# Mutating an antibody against a chorismate mutase domain-containing protein

The target is a chorismate mutase domain-containing protein from unclassified Candidatus Peregrinibacteria.

Target sequence: MMIDDLRGQIDVLDKKILSLLKERFVIAQQIGDLKKGNDLPVVDEDREALILKKLAEVSIKEGLNPDFVCSVYELIFKESRRLQC

Starting antibody Fv, numbered sequentially along each chain: VH: QVQLVQSGAEVKKPGSSVKVSCKASGGDLYRQAIGWVRQAPGQGLEWVGSVSAMIREQNYARKFQGRVTITADKSSNIAYMELTSLRFEDTAVYYCARIQVFTQSSRRGLFSEYLAVWGQGTTVTVSS VL: QSALTQPPSASGSPGQSVTISCTGTYNDVKDYNYVSWYQQHAGKVPKLMIFEVNKRASGVPDRFSGSKSGNTASLTVSGLQAEDEADYYCSSGGEKLYVTVFGGGTKLTVL

A model of the two together, with the target as the first chain:
Amino acid sequence: MMIDDLRGQIDVLDKKILSLLKERFVIAQQIGDLKKGNDLPVVDEDREALILKKLAEVSIKEGLNPDFVCSVYELIFKESRRLQC
Amino acid sequence: QVQLVQSGAEVKKPGSSVKVSCKASGGDLYRQAIGWVRQAPGQGLEWVGSVSAMIREQNYARKFQGRVTITADKSSNIAYMELTSLRFEDTAVYYCARIQVFTQSSRRGLFSEYLAVWGQGTTVTVSS
Amino acid sequence: QSALTQPPSASGSPGQSVTISCTGTYNDVKDYNYVSWYQQHAGKVPKLMIFEVNKRASGVPDRFSGSKSGNTASLTVSGLQAEDEADYYCSSGGEKLYVTVFGGGTKLTVL
Repeated sequence: MMIDDLRGQIDVLDKKILSLLKERFVIAQQIGDLKKGNDLPVVDEDREALILKKLAEVSIKEGLNPDFVCSVYELIFKESRRLQC
Repeated sequence: QVQLVQSGAEVKKPGSSVKVSCKASGGDLYRQAIGWVRQAPGQGLEWVGSVSAMIREQNYARKFQGRVTITADKSSNIAYMELTSLRFEDTAVYYCARIQVFTQSSRRGLFSEYLAVWGQGTTVTVSS
Repeated sequence: QSALTQPPSASGSPGQSVTISCTGTYNDVKDYNYVSWYQQHAGKVPKLMIFEVNKRASGVPDRFSGSKSGNTASLTVSGLQAEDEADYYCSSGGEKLYVTVFGGGTKLTVL
């Protein structure tokens, strides 16, 4: 298997990652609209902390660095908050 | 470079409490867990506990359970260790350190940790 | 759950090699798979020397090396120099994230 074949596989995976991220942001924006309609705060630190704790546990099981995965999700949370404003 | 700067030396009486601070500079304390390690005179390194502000988790060594509280404040970038009901045996240098985690993608369920960055230490003396 | 056992002392002459062992419990593989080593000179802050069993921290001379065989990790100091005289600690993670276990320490004397 040549390096170019592996790079092609990564390109496919990157497109899938971007697609899932877009879907996640669409749902985050829908949640934001519901929060505005119910006078609820945009930031839910308790919910975000619960998600990060679960992701740290799943990361270890999947052989991923939990500090890295949590850092990625913090960026995702930051963008989600921006979209909900 | 990330640096950890701790509060100054403390002299305390038995039965009192001490709260040691650990401020990160050049980095984000919120994103990485902080461990606390002590060393009594002439003794080895002893793990006290840890905190992760990001996942809101604290871990304490069994011998300190009930007497120690370890917290982190993301807004100030400061971690704290408070030890109550002080005894003469609690006389030690107390270090904070940033915990770095390693996993191998090919070895699911296995991880390791190391203390990459250490504070300068805070001497706590318990004396009557 | 686990203890890490180190010899209390080790010694060698300048230019020789010394190996310091760190043995975990027989039934706790996690405690010794990814061992780290710290050096502490008298009155100083501990310094990370080796992480992930055999990787040198930045600025650590290549005469410091780490290895693992079975339930025992080893720190080898070759070409001993006077400044290598210090206490050495091994460590590993515990049963869960953000838990650390230290060995009892080894005082290395350069004769």

All structures and binding effects described here are computed predictions, not measurements.

## Mutant 1

Q: The starting antibody has no reliably modelled position on the target, so its contacts are unknown. What does heavy-chain Glu57Leu/Arg108Pro do?

A: The mutant ranks higher and becomes the parent. Heavy-chain Leu57 grazes target Lys53, while Pro108 in CDR-H3 brushes the target from Ile60 to Gly63. Such light contacts explain little. Proline may steady the loop, but neither mutation is tested alone.

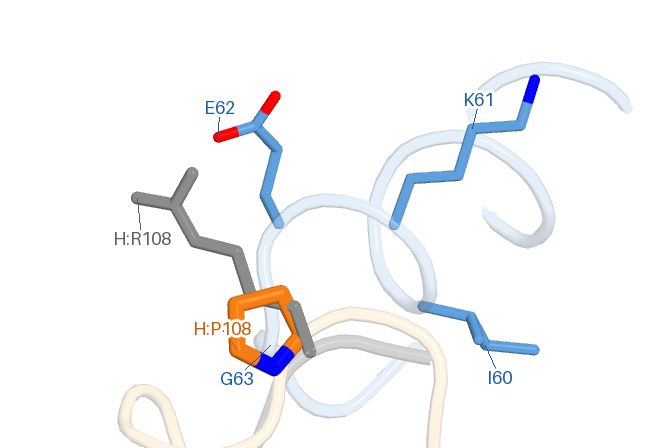
Heavy-chain Arg108Pro, with the old side chain gray, the new one orange and target Ile60, Lys61, Glu62 and Gly63 blue. Each close-up shows one of several predicted models, with close polar atoms joined by dashes; the text follows the consensus of the predictions, so the two can differ.

## Mutant 2

Q: Heavy-chain Pro108 skims target Ile60 to Gly63, and light-chain Tyr98 in CDR-L3 hydrogen-bonds to target Asp67. How does heavy-chain Pro108Glu with light-chain Tyr98Lys fare?

A: It ranks far lower and cannot be placed reliably on the target. Lysine might seem a natural partner for aspartate, but losing the tyrosine's shape, the proline's rigidity or both may outweigh that attraction.

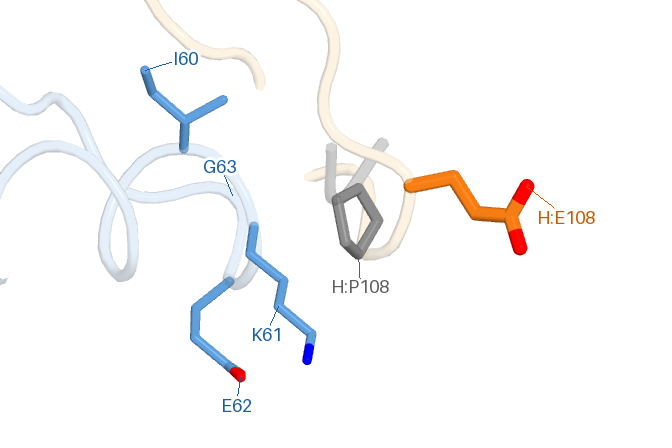
Heavy-chain Pro108Glu beside target Ile60, Lys61, Glu62 and Gly63.

## Mutant 3

Q: Heavy-chain Val101 in CDR-H3 rests against target Pro66 and hydrogen-bonds through its backbone to target Asn65. What if heavy-chain Val101Ala joins light-chain Tyr98Arg, which replaces the partner of target Asp67?

A: The pair is predicted to bind much worse, and no dependable complex emerges. Alanine offers less surface for packing, and a flexible arginine may be a poor substitute for the aromatic ring.

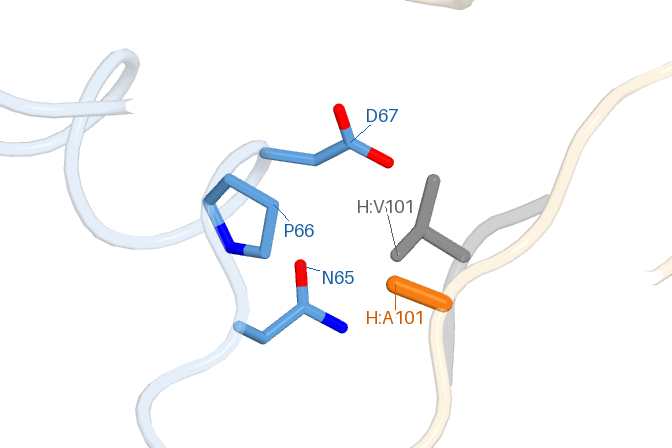
Heavy-chain Val101Ala with target Asn65, Pro66 and Asp67.

## Mutant 4

Q: Heavy-chain Ile55 in CDR-H2 lies against target Leu52 and Lys53, and light-chain Leu97 against target Ile60 and Pro66. What comes of heavy-chain Ile55Glu with light-chain Leu97Ile?

A: This mutant greatly underperforms in silico, and its placement is uncertain. Putting a charge against the target's leucine is probably costly, although the altered branching of light-chain residue 97 could also matter.

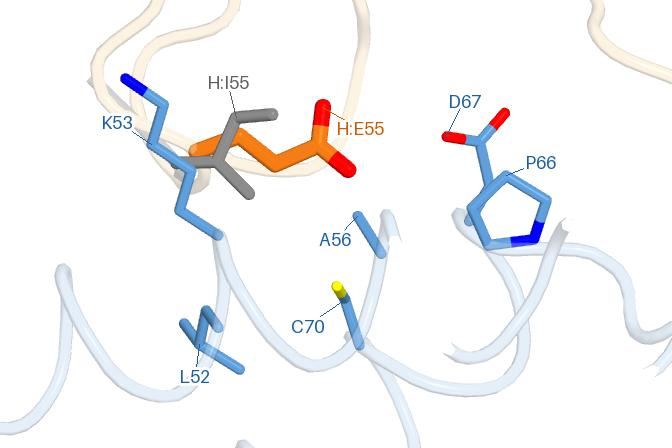
Heavy-chain Ile55Glu, overlaid on the parent's pose, with target Leu52, Lys53, Ala56 and Pro66.

## Mutant 5

Q: Heavy-chain Val101 and light-chain Leu97 both touch target Pro66, and the leucine also reaches target Ile60. What happens with heavy-chain Val101Ile and light-chain Leu97His?

A: The design ranks far lower, leaving no trustworthy contacts to inspect. This nonpolar patch may have little room for the larger isoleucine or little tolerance for polar histidine.

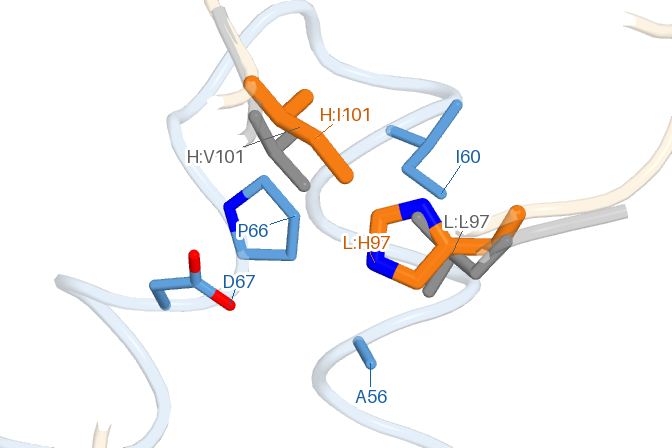
Light-chain Leu97His and heavy-chain Val101Ile near target Ala56, Ile60, Pro66 and Asp67.

## Mutant 6

Q: Heavy-chain Arg31 in CDR-H1 only grazes target Ser71 and Glu74. What does Arg31Ser do by itself?

A: It ranks about level with the parent, which is kept. Heavy-chain Ser31 brushes target Asp67 and Ser71, and heavy-chain Arg56 gains packing against target Glu45. The long side chain at position 31 appears to contribute little in this parent.

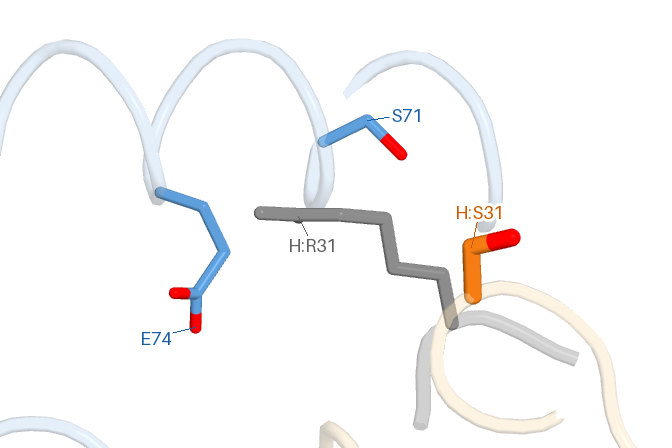
Heavy-chain Arg31Ser with target Ser71 and Glu74.

## Mutant 7

Q: Heavy-chain Met54 in CDR-H2 sits against target Cys70 and Glu74, while heavy-chain Glu113 in CDR-H3 has no lasting contact. How does Met54Arg/Glu113Ala compare?

A: It is predicted to bind far better and becomes the parent. Heavy-chain Arg54 keeps the methionine's packing and extends it to target Leu52. It also forms a salt bridge with target Glu74 and hydrogen-bonds to target Ser71 and the Asp67 backbone. Meanwhile, heavy-chain Tyr30 lets go of target Glu74, and heavy-chain Arg56 loses its salt bridge to target Glu45.

Arginine plausibly suits this acidic helix by combining a long nonpolar stem with a positive tip. Heavy-chain Ala113 makes no persistent contact, but removing a negative charge may help too.

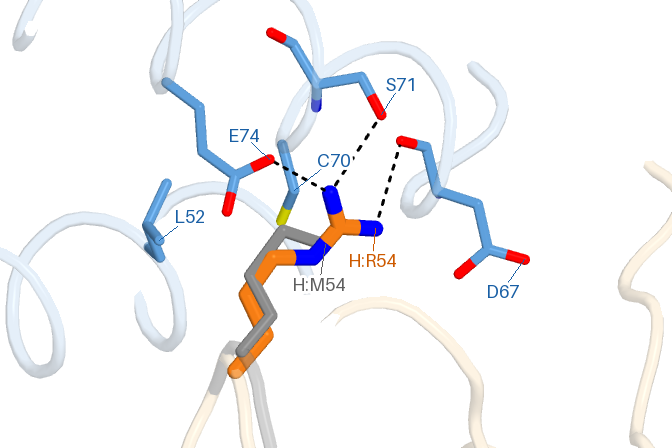
Heavy-chain Met54Arg among target Leu52, Asp67, Cys70, Ser71 and Glu74.

## Mutant 8

Q: Heavy-chain Arg54 now bonds to target Asp67, Ser71 and Glu74, and heavy-chain Pro108 leans on target Glu62. What if Arg54Met/Pro108Arg restores their starting residues?

A: The mutant ranks far lower. Heavy-chain Met54 retains only packing with target Cys70 and Glu74, and Arg108 finds no stable partner. Heavy-chain Ser105 and Gly109 lose their backbone hydrogen bonds to target Gly63 and Ile60. Heavy-chain Tyr30 and Arg56 regain bonds to target Glu74 and Glu45, apparently without compensating.

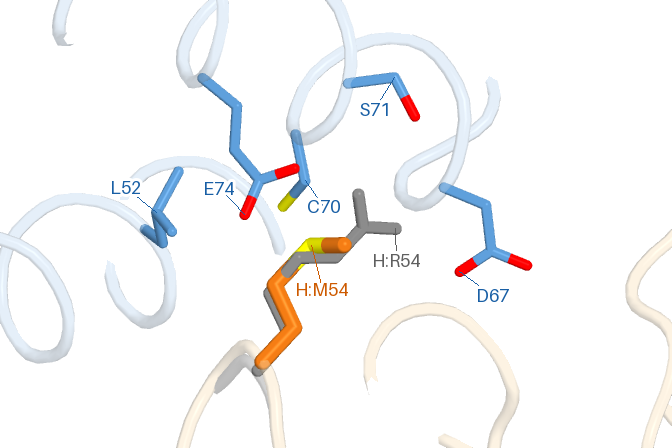
Heavy-chain Arg54Met among target Leu52, Asp67, Cys70, Ser71 and Glu74.

## Mutant 9

Q: Heavy-chain Ser105 in CDR-H3 hydrogen-bonds to target Gly63, backbone to backbone. What is the effect of Ser105Ile?

A: It outperforms the parent in silico and is carried forward. The same backbone bond remains, so the contacts do not explain the gain. The branched side chain may favor a loop shape that already fits.

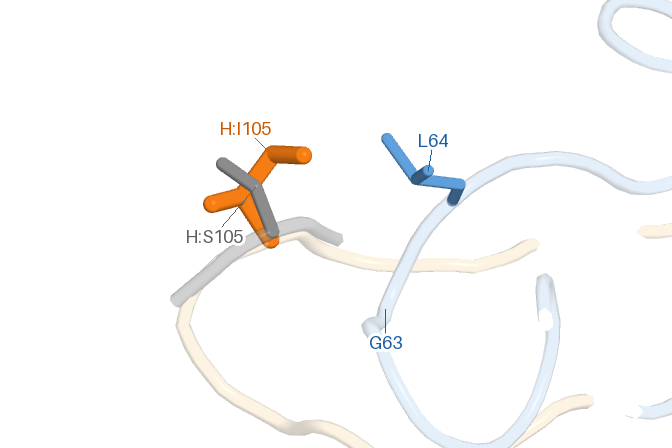
Heavy-chain Ser105Ile beside target Gly63 and Leu64.

## Mutant 10

Q: Heavy-chain Val101 packs against target Pro66 and bonds through its backbone to target Asn65, which heavy-chain Phe102 touches lightly. Where does Val101Thr/Phe102Tyr rank?

A: It ranks lower. Heavy-chain Thr101 keeps the backbone bond and adds hydrogen bonds to target Asn65 and Asp67, but gives up the Pro66 packing. Heavy-chain Tyr102 still only brushes Asn65. The new polar bonds may not repay the lost nonpolar contact and the cost of shedding water.

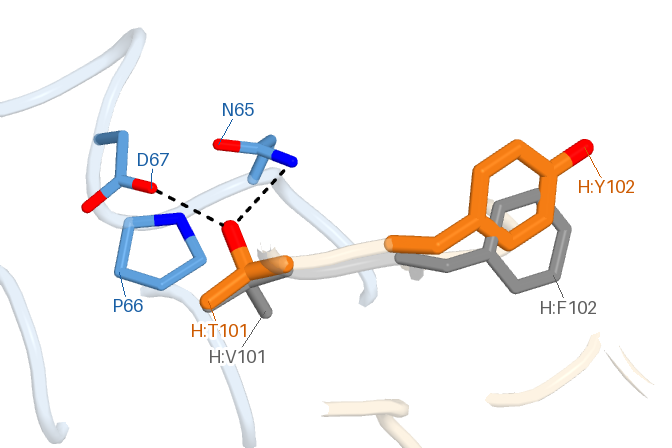
Heavy-chain Val101Thr/Phe102Tyr with target Asn65, Pro66 and Asp67.

## Mutant 11

Q: Heavy-chain Arg56 in CDR-H2 lies on target Asp46 and Ala49 and forms a salt bridge with the aspartate. Heavy-chain Phe102 skims target Asn65. What follows from Arg56Asn/Phe102Asn?

A: The mutant is predicted to bind worse. The asparagines merely graze target Ala49 and Asn65, respectively, and heavy-chain Arg54 leaves target Leu52. Heavy-chain Tyr30 and Thr103 gain hydrogen bonds to target Glu74 and the Gly63 backbone, but the lost salt bridge and packing probably matter more.

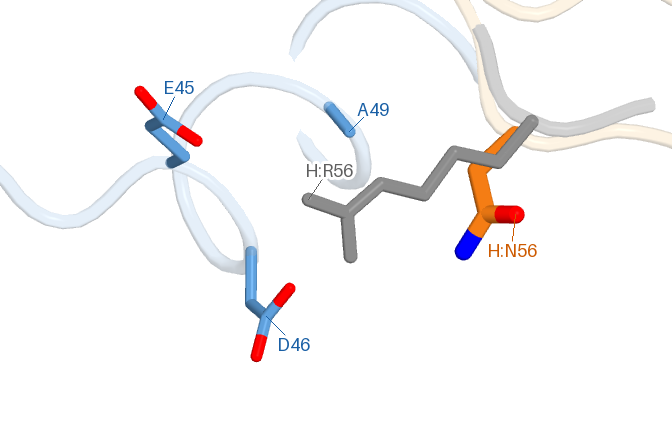
Heavy-chain Arg56Asn near target Glu45, Asp46 and Ala49.

## Mutant 12

Q: In CDR-H3, heavy-chain Gln104 just reaches target Gly63, and heavy-chain Pro108 rests on target Glu62. How does Gln104Thr/Pro108Tyr perform?

A: It underperforms in silico by a wide margin. Heavy-chain Thr104 still grazes Gly63, but Tyr108 holds no contact, and heavy-chain Ile105 and Gly109 lose their backbone bonds to the target. Light-chain Leu97 gains packing with target Ile60. Proline may help shape the loop, though the threonine could share the blame.

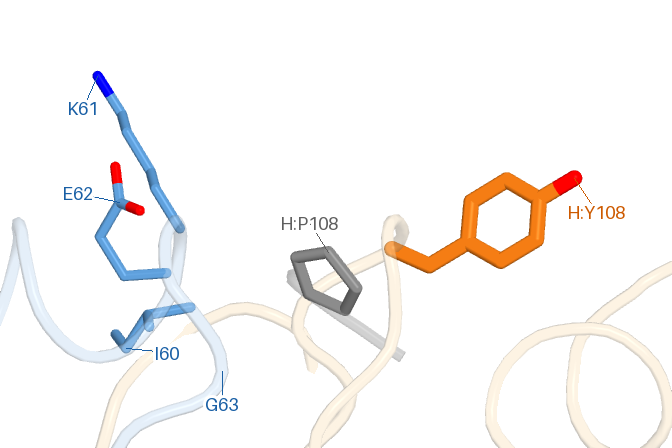
Heavy-chain Pro108Tyr beside target Ile60, Lys61, Glu62 and Gly63.

## Mutant 13

Q: With Ile105 in the parent, heavy-chain Arg54 still bonds to target Asp67, Ser71 and Glu74, and heavy-chain Pro108 meets target Glu62. What does Arg54Met/Pro108Arg do here?

A: Again it ranks far lower. This time heavy-chain Arg108 packs against target Lys61 and Glu62, bonding to the former's backbone and forming a salt bridge with the latter. Heavy-chain Met54 keeps the arginine's packing but none of its polar bonds. Losing those bonds, or proline's rigidity, seems to outweigh the new contacts.

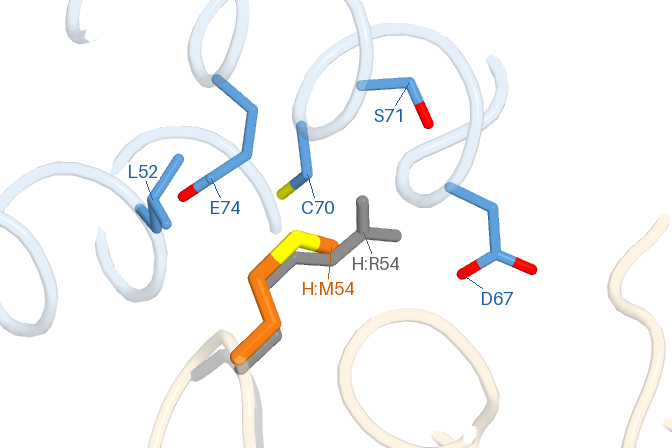
Heavy-chain Arg54Met with target Leu52, Asp67, Cys70, Ser71 and Glu74.

## Mutant 14

Q: Neither heavy-chain Ser52 in CDR-H2 nor Gln100 in CDR-H3 touches the target consistently. What does Ser52Tyr/Gln100Glu change?

A: The mutant ranks higher and becomes the parent. Heavy-chain Tyr52 brushes target Asp67 and Cys70, while heavy-chain Glu100 sits near the like-charged Asp67, which hardly explains a gain.

Heavy-chain Arg54 trades its contacts with target Asp67, Cys70 and Ser71 for a salt bridge to target Glu48, though it also nears positive target Arg81. Heavy-chain framework Lys74 gains a salt bridge to target Glu45. The benefit may therefore be indirect, and it cannot be assigned to either mutation.

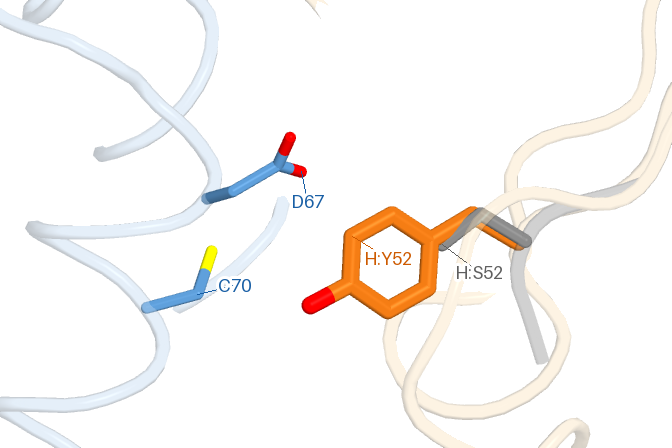
Heavy-chain Ser52Tyr beside target Asp67 and Cys70.

## Mutant 15

Q: Heavy-chain Arg56 pairs with target Asp46, whereas light-chain Tyr32 in CDR-L1 has no regular contact. How does heavy-chain Arg56Asp with light-chain Tyr32Phe fare?

A: Predicted binding is much worse. Heavy-chain Asp56 only skims target Lys53, and light-chain Phe32 remains unengaged. Heavy-chain Arg54 shifts from target Glu48 back to Asp67 and Cys70, and heavy-chain Tyr52 bonds to Asp67. Reversing the charge that faces an acidic patch is the likeliest cause.

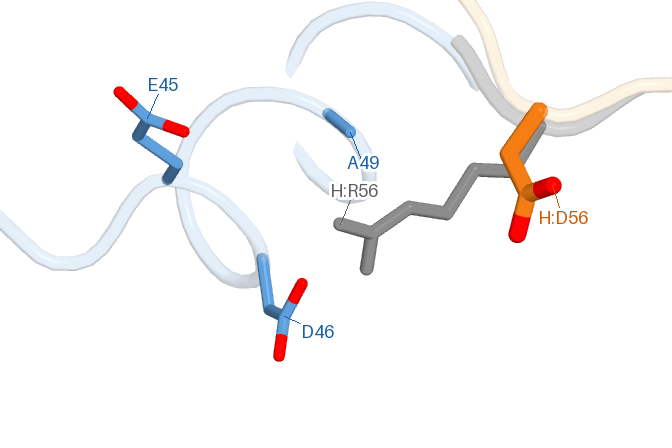
Heavy-chain Arg56Asp near target Glu45, Asp46 and Ala49.

## Mutant 16

Q: Heavy-chain Thr103 in CDR-H3 nestles against target Leu64 and Asn65 and hydrogen-bonds to the Asn65 backbone. What about heavy-chain Arg56Tyr/Thr103Ile, which also replaces the partner of target Asp46?

A: It ranks far below the parent. Heavy-chain Tyr56 preserves packing with target Asp46 and Ala49, but a hydrogen bond replaces the salt bridge. Heavy-chain Ile103 extends its packing to target Ile60 and Gly63 yet loses the hydrogen bond. Broader contact apparently cannot replace these specific polar interactions.

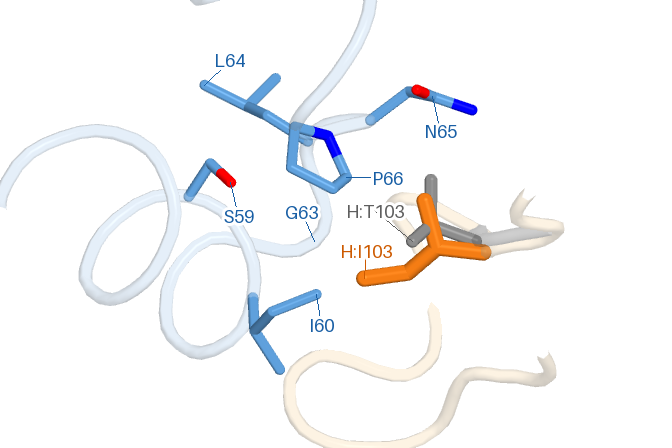
Heavy-chain Thr103Ile among target Ile60, Gly63, Leu64 and Asn65.

## Mutant 17

Q: Light-chain Leu97 now covers target Ala56 and Ile60, and light-chain Tyr98 hydrogen-bonds to target Asp67. What results from Leu97Ala/Tyr98Ser?

A: The mutant strongly underperforms in silico. Neither small side chain keeps hold of the target. Heavy-chain Glu100 is no longer close to target Asp67, and heavy-chain Thr103 gains a bond to the target's Leu64 backbone, but losing the CDR-L3 contacts probably dominates.

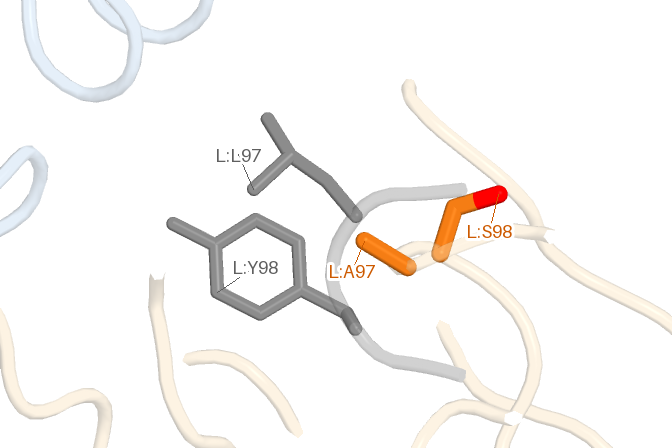
Light-chain Leu97Ala/Tyr98Ser, with the parent overlaid on the new pose and no target residue near enough to draw.

## Mutant 18

Q: Heavy-chain Ile55 presses on target Leu52 and Lys53, while heavy-chain Thr103 bonds to the backbone of target Asn65. How does Ile55Tyr/Thr103Val compare?

A: It is predicted to bind far worse. Heavy-chain Tyr55 leaves target Lys53, packs against target Leu52, Ala56 and Cys70, and bonds to the Pro66 and Cys70 backbones. Heavy-chain Val103 lies along target Gly63 to Asn65 without the hydrogen bond. Valine resembles threonine in shape, so the missing hydroxyl is a plausible cause, as is tyrosine's bulk.

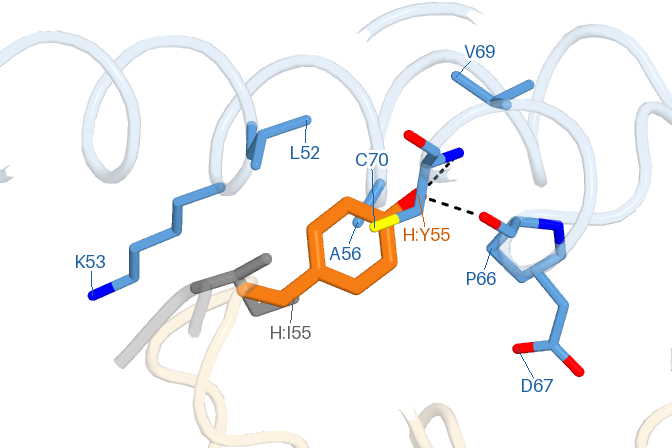
Heavy-chain Ile55Tyr among target Leu52, Lys53, Ala56, Pro66 and Cys70.

## What the target wants from a binder

Mutant 14 is the best design overall, ranking far higher than the start with a confidently predicted interface. It carries heavy-chain Ser52Tyr/Met54Arg/Glu57Leu/Gln100Glu/Ser105Ile/Arg108Pro/Glu113Ala and an unchanged light chain.

Final sequence: VH: QVQLVQSGAEVKKPGSSVKVSCKASGGDLYRQAIGWVRQAPGQGLEWVGSVYARIRLQNYARKFQGRVTITADKSSNIAYMELTSLRFEDTAVYYCARIEVFTQISRPGLFSAYLAVWGQGTTVTVSS VL: QSALTQPPSASGSPGQSVTISCTGTYNDVKDYNYVSWYQQHAGKVPKLMIFEVNKRASGVPDRFSGSKSGNTASLTVSGLQAEDEADYYCSSGGEKLYVTVFGGGTKLTVL

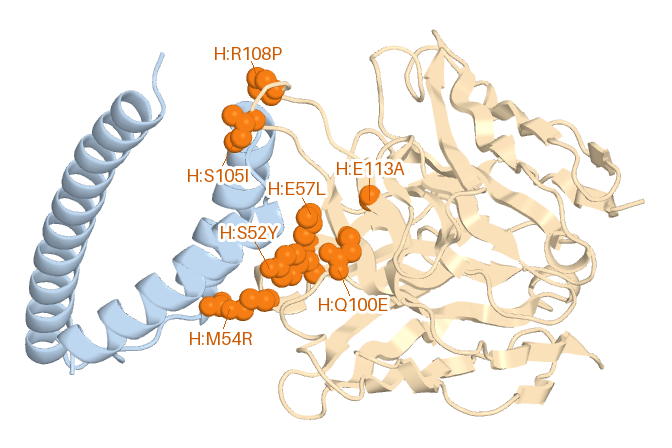
The final complex, with the target pale blue, the antibody pale orange and side chains that differ from the start as orange spheres.

The predictions favor positive side chains facing the target's acidic helices, especially heavy-chain Arg54 at target Glu48 and Glu74 and heavy-chain Arg56 at target Asp46. Heavy-chain Lys74 and Arg31 add salt bridges, although Arg31 is replaceable in an earlier parent.

Along target Ile60 to Pro66, they favor a CDR-H3 with nonpolar Val101, hydroxyl-bearing Thr103, branched Ile105 and rigid Pro108, supported by the Gly109 backbone and Phe111 at target Ile60. They also favor keeping aliphatic heavy-chain Ile55 and light-chain Leu97 against the target helix bearing Leu52, Ala56 and Ile60, with light-chain Tyr98 reaching target Asp67.

Most of these preferences are inferred from paired mutations, and only Ser105Ile shows a gain by itself. Within that limit, the predictions argue against removing the CDR-H2 arginines, replacing heavy-chain Pro108, shrinking the CDR-L3 side chains, making nonpolar contact residues polar, or trading a well-placed polar bond for extra bulk.